The starting design was a 122-residue nanobody directed at a phage Gp13 family protein from Gammaproteobacteria.

Target sequence: MLTVRRATAEDAVDMAPRLRQADLRELQAVGRKDPLESLLVGVNSPDPCYVAVDAQDKPQIIWGTCPSDEPYLGYVWMMATDAIKDHWVQILRETRPYLARIREHYRVLANAVHAENKVHIRWLKWAGFTFLSEFEHNGHRFYEFAKLIPLEGR

Starting nanobody: QVQLVESGGGMVQPGGSLRLSCAASGFTSKYYVDSWVRRAPGKGPEWVSTINQDGSKIYYADSVKGRFTISRDNAKNTLYLQMNSLKPEDTALYYCARFDFGGYVILYKEHWGQGTQVTVSS

The predicted pose of the binder on its target:
Amino acid sequence: MLTVRRATAEDAVDMAPRLRQADLRELQAVGRKDPLESLLVGVNSPDPCYVAVDAQDKPQIIWGTCPSDEPYLGYVWMMATDAIKDHWVQILRETRPYLARIREHYRVLANAVHAENKVHIRWLKWAGFTFLSEFEHNGHRFYEFAKLIPLEGR
Amino acid sequence: QVQLVESGGGMVQPGGSLRLSCAASGFTSKYYVDSWVRRAPGKGPEWVSTINQDGSKIYYADSVKGRFTISRDNAKNTLYLQMNSLKPEDTALYYCARFDFGGYVILYKEHWGQGTQVTVSS
Repeated sequence: MLTVRRATAEDAVDMAPRLRQADLRELQAVGRKDPLESLLVGVNSPDPCYVAVDAQDKPQIIWGTCPSDEPYLGYVWMMATDAIKDHWVQILRETRPYLARIREHYRVLANAVHAENKVHIRWLKWAGFTFLSEFEHNGHRFYEFAKLIPLEGR
Repeated sequence: QVQLVESGGGMVQPGGSLRLSCAASGFTSKYYVDSWVRRAPGKGPEWVSTINQDGSKIYYADSVKGRFTISRDNAKNTLYLQMNSLKPEDTALYYCARFDFGGYVILYKEHWGQGTQVTVSS
């Protein structure tokens, strides 16, 4: 059972050498040389960042949003260790409260996912993201995805 | 043209202090993260400290906590690293870096300075 809390930069340092292979391949496909760089960029986003830790307080899943230059658009991201497969049901349950919390800040959540990152793709489908298009970058296929966040009524 | 220029490096005795500066120019992104990264001889990069665009989130490596302070002056577009109680282990080439949120998180843009040398020896 994983416990969710606000992520710290120390969680990024702990997780960087333990990322699952599909997340490493995704970072490499976009030309990132050091996974710690990408994790620190994400954690230091002005948006809240969360981490799921095990009973030993060891980080296993880290996620959040980053702002774009468009105020209505936020970039959602997630990185994990191989432990993600053992906690799938819990991760899906935690997704809904998270999306509800961020809807007041963004009208659109978006990003791209490496076509071979099956765990992220499955999560995105379950969370209700729409896959818009494909593109190729550095010889790797990526899927663009987005989710429209309903604006509260009048 | 975006540019990062470090200055303030030099030689200092153990226990001394230095203040590094990194002047940023040409950047237009509203959101970004700045970092000091050091590379000691024969070693890989070490992420010394990070700060986001408004200073609301700051990170320090354990090796420098309590001795180094990252700060920024947004009016001058300048990032600082105040280094106190310097040790021989702090000897390294210090780079500043900026990571712009201009697209997808995995596609953020990275910019690096050329580095400034810090040498701590008796």

All structures and outcomes were computed, with no laboratory measurement. Residues are numbered sequentially along each chain, not by an antibody scheme.

The binder's CDR3 lay across target helices bearing Val30 and Val41, the loop at Arg32 and strands bearing Tyr75 and Asn111. CDR2 hydrogen-bonded around target Asn44, and CDR1 rested against target Pro46 and Pro67. From the framework, Trp47 covered target Leu36, Glu37 and Leu40, while Lys65 formed a salt bridge with target Glu10.

For Y104F in CDR3, the predicted outcome was a large loss of affinity. Tyr104 had lain against target Tyr75, Asn111 and Ala112 and hydrogen-bonded to Glu144. Phenylalanine lacks the hydroxyl, which may have mattered in this background, but the variant could not be placed reliably enough to tell. The starting design was retained.

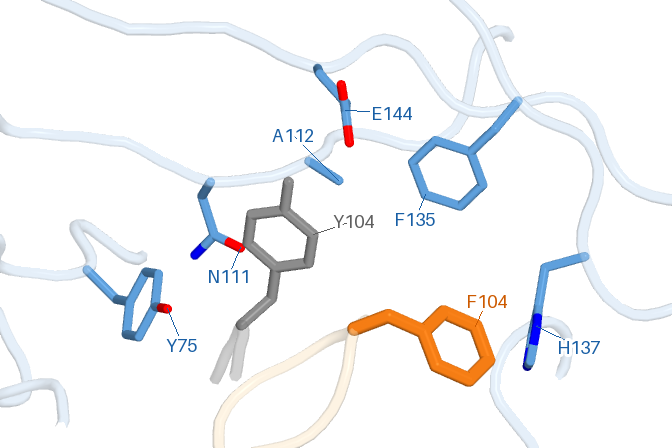
Y104F is laid onto the earlier pose near target Tyr75, Asn111 and Glu144, with the old side chain gray, the new one orange and target residues blue. These views use one predicted model apiece and draw its polar contacts as dashes; a bond that most other predictions lack is treated as absent in the text.

The L107F variant, also in CDR3, looked like a large improvement in the prediction. Leu107 had touched target Val30 and made a backbone hydrogen bond to Arg32. Phe107 gave up that bond but kept Val30 and reached target Phe135, His137 and Phe142, a ring-rich patch that plausibly suited a larger nonpolar side chain. Although binder Thr50 lost its hydrogen bond to target Asn44, this became the best design so far.

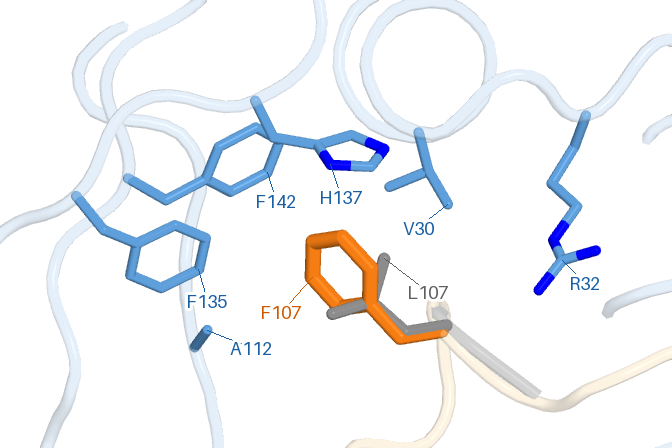
L107F is shown with target Val30, Arg32, Phe135, His137 and Phe142.

Computed binding for Y108D was much weaker. In CDR3, Tyr108 had contacted target Arg32, Glu37, Ser38 and Val41, hydrogen-bonding to the first three. Aspartate held no lasting contact, probably because it was too short to cover this surface and its charge was ill suited to nearby Glu37. Tyrosine stayed.

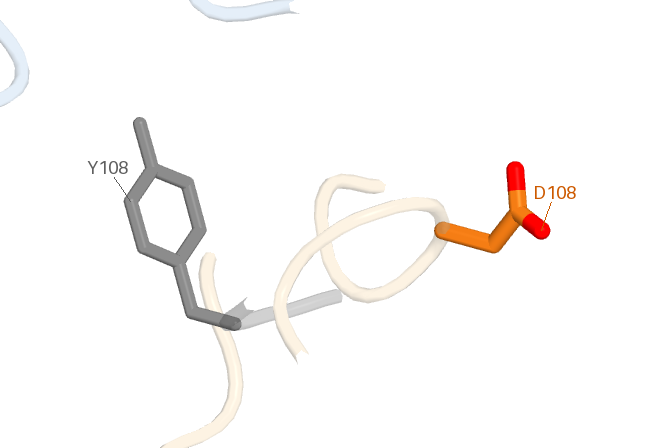
Y108D is shown with the old binder laid onto the new pose and no target residue near enough to draw.

For Y108G, the prediction was a large loss of affinity. Glycine removed the side chain that had spanned target Arg32 to Val41, and no dependable binding arrangement emerged. Since no charge was introduced, the missing ring seemed the likely common cause of both losses at this position.

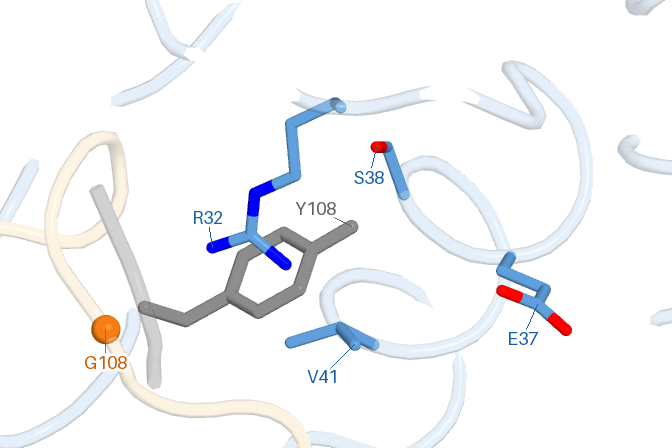
Y108G is shown with target Arg32, Glu37, Ser38 and Val41.

The F107M variant looked like a wash in predicted binding. Methionine kept none of the ring's contacts with target Val30, Phe135, His137 and Phe142 and settled on no others, so the contacts did not explain its tolerance. Phe107 was retained.

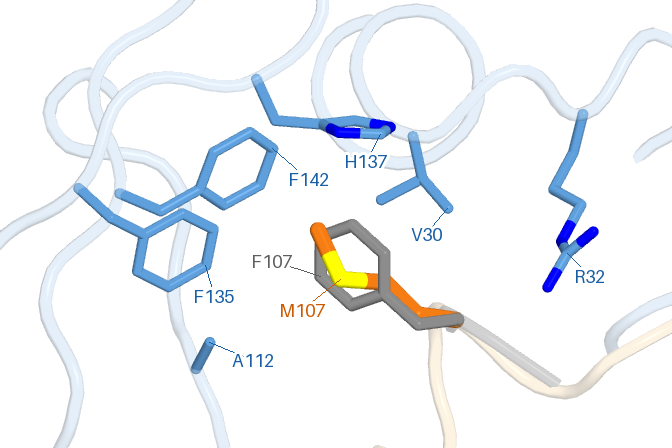
F107M is shown with target Val30, Phe135, His137 and Phe142.

Computed binding for V105G was tighter. Val105 in CDR3 had rested on target Cys66, Tyr75 and Trp77, whereas glycine only grazed Tyr75 and Asn111. Binder Phe101 gained target Pro67, while Tyr108 lost some contacts with target Glu37 and Ser38. These changes did not clearly account for the gain, though glycine may have let the loop settle with less strain. V105G was carried forward with L107F.

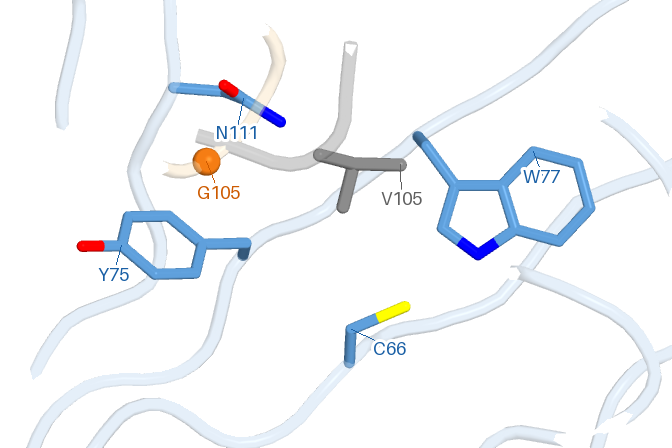
V105G is shown with target Cys66, Tyr75, Trp77 and Asn111.

For the neighboring I106M substitution, the predicted outcome was a loss of affinity. Methionine preserved isoleucine's contacts with target Glu26, Val30 and Ala112 and its backbone hydrogen bonds to Arg32 and Asn111, and it added Phe142. The cost of ordering a flexible side chain in place of a branched one may have outweighed the extra contact. Ile106 stayed.

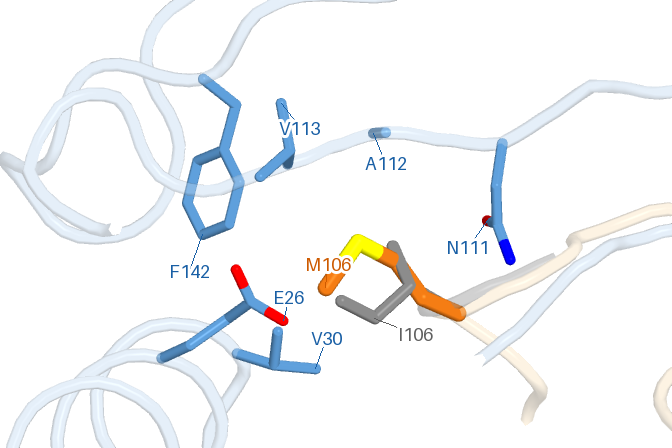
I106M is shown with target Glu26, Val30, Ala112 and Phe142.

The T50V variant in CDR2 looked like an improvement in modelled binding. Thr50 was by then touching target Asn44 without hydrogen-bonding to it, and valine kept that contact. Replacing an apparently unused hydroxyl with a methyl group may have made burial more favorable. Hydrogen bonds also returned from binder Trp47 to target Asp34 and from binder Tyr108 to target Glu37. T50V joined the best design so far.

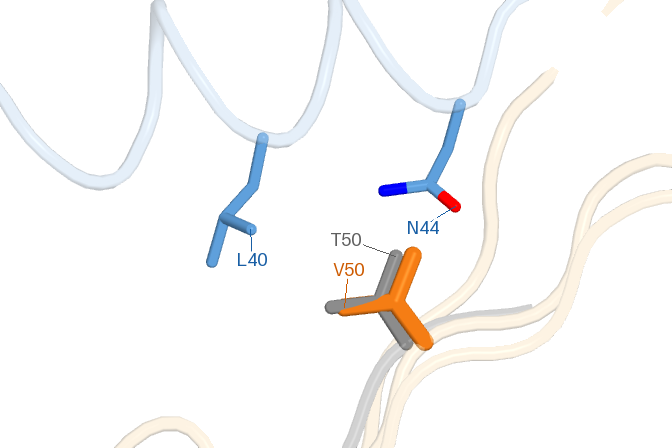
T50V is shown with target Leu40 and Asn44.

Computed binding for F107A was much weaker. Alanine found no stable partner where the ring had met target Val30, Phe135, His137 and Phe142, presumably for lack of reach. Binder Tyr104 also lost its hold on target Asn111, suggesting that the disturbance spread along CDR3.

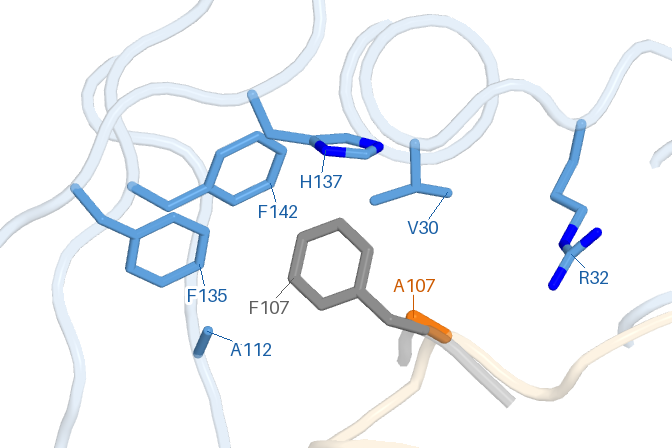
F107A is shown with target Val30, Phe135, His137 and Phe142.

For Y31R in CDR1, a loss of affinity was predicted. Tyr31 had lain on target Pro46 and Pro67, and arginine kept only Pro67. Aromatic rings stack well on proline, which probably made a flexible, charged side chain the poorer match.

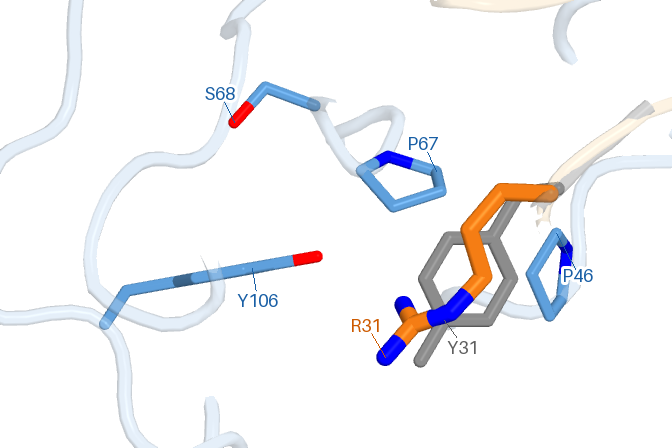
Y31R is shown with target Pro46, Pro67 and Ser68.

The Y31F variant looked about level with the best design so far in the prediction. Phenylalanine kept target Pro67 and exchanged Pro46 for Ser68. Together with the arginine result, this suggested that the ring mattered more than the hydroxyl or the Pro46 contact itself. Tyr31 was retained.

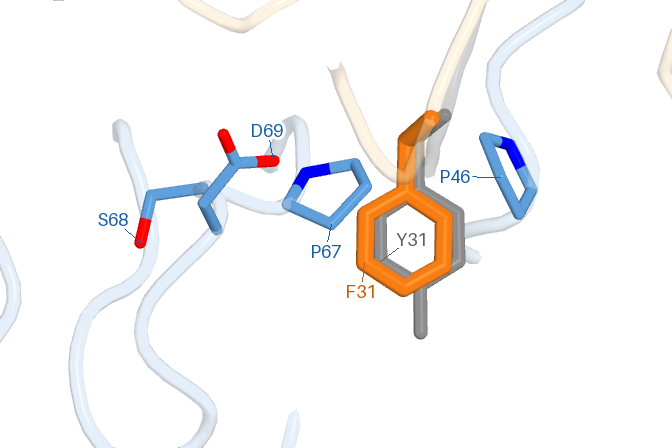
Y31F is shown with target Pro46, Pro67, Ser68 and Asp69.

Computed binding for F107N was weaker. Asparagine merely brushed target Val30 and Arg32, losing Phe135, His137 and Phe142, and binder Tyr104 came away from target Tyr75 and Asn111. A short polar amide seemed a poor fit for this largely nonpolar patch, and new contacts elsewhere in CDR3 did not make up the difference.

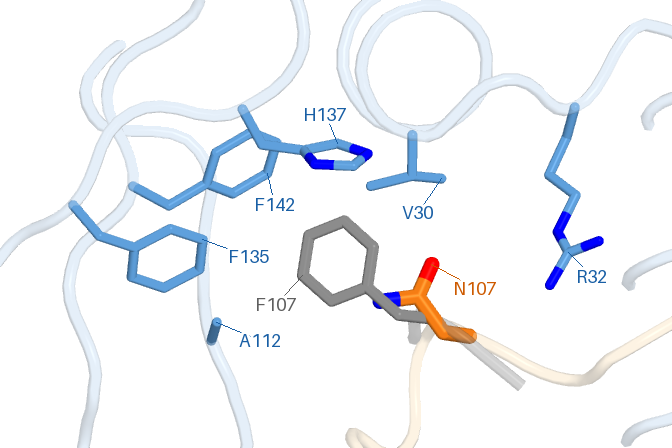
F107N is shown with target Val30, Arg32, Phe135, His137 and Phe142.

For Y104F, now made alongside L107F, V105G and T50V, the predicted outcome was essentially no change in affinity. Phenylalanine lost the hydrogen bonds to target Glu144 and the Asn111 backbone but stayed against Tyr75 and Asn111 and added Ala110. The hydroxyl that had mattered in the starting design thus appeared dispensable, perhaps because the rest of the interface now held the loop in place. Tyr104 was kept.

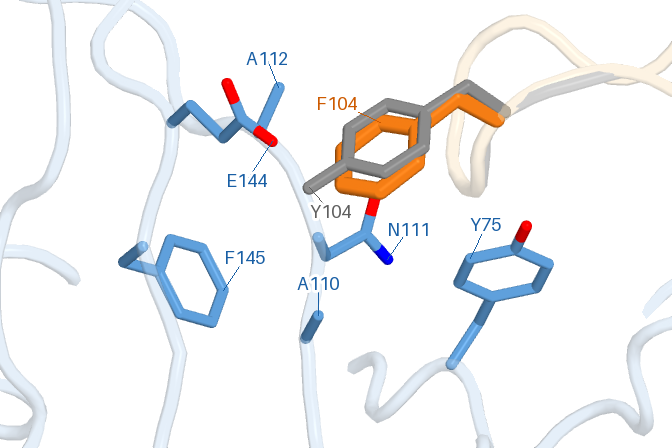
Y104F is shown with target Tyr75, Ala110, Asn111 and Glu144.

The Y108W variant looked like a step backward in predicted binding. Tryptophan kept the backbone hydrogen bond to target Arg32 and lay against Arg32, Ser38 and Val41, but it lost tyrosine's hydrogen bonds to Glu37 and Ser38. The loss was smaller than those seen earlier with aspartate or glycine, consistent with contributions from both ring and hydroxyl.

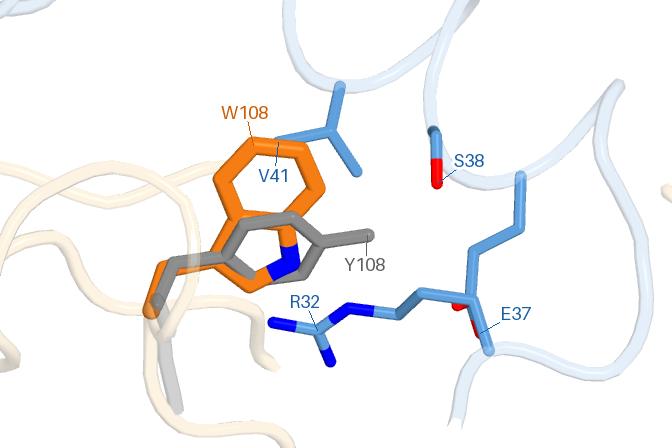
Y108W is shown with target Arg32, Glu37, Ser38 and Val41.

Computed binding for Q53Y in CDR2 was about the same. Gln53 had scarcely reached target Pro46, whereas tyrosine rested against it. The fuller contact apparently added little, and the substitution was not carried forward.

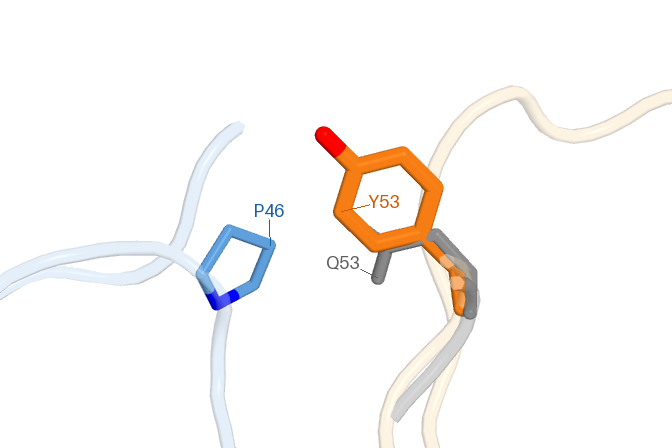
Q53Y is shown with target Pro46.

The best design overall combined T50V, V105G and L107F. It was predicted to bind far better than the starting design, and its interface was modelled with confidence.

Final nanobody: QVQLVESGGGMVQPGGSLRLSCAASGFTSKYYVDSWVRRAPGKGPEWVSVINQDGSKIYYADSVKGRFTISRDNAKNTLYLQMNSLKPEDTALYYCARFDFGGYGIFYKEHWGQGTQVTVSS

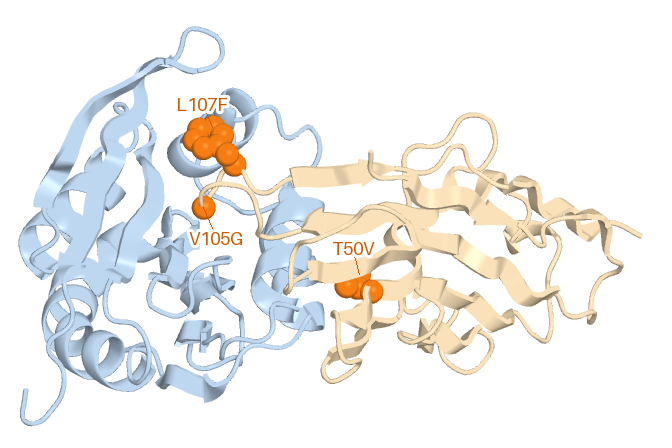
The final complex is shown with the target pale blue, the binder pale orange and the side chains that differ from the start as orange spheres.

Against this target, the predictions favored an interface carried largely by CDR3. Binder position 108 did best with tyrosine, lying on target Arg32 and Val41 and hydrogen-bonding to Glu37 and Ser38. Position 107 favored phenylalanine against target Val30, Phe135, His137 and Phe142, although methionine did about as well without those contacts and leucine did far worse. Position 106 preferred isoleucine to methionine, and position 105 glycine to valine. Tyrosine was the safer ring at 104, since phenylalanine was tolerated only in the improved background.

Outside CDR3, the predictions favored valine over threonine at binder position 50, beside target Asn44, and an aromatic ring at 31, against target Pro67. Binder Trp47, Asn52, Lys57, Tyr59, Lys65, Phe99 and Phe101 also contacted the target but were not varied. The choices predicted to weaken binding included short side chains at 107, arginine at 31, and aspartate, glycine or tryptophan at 108. An added contact alone, as at 53 or 106, did not ensure a computed gain.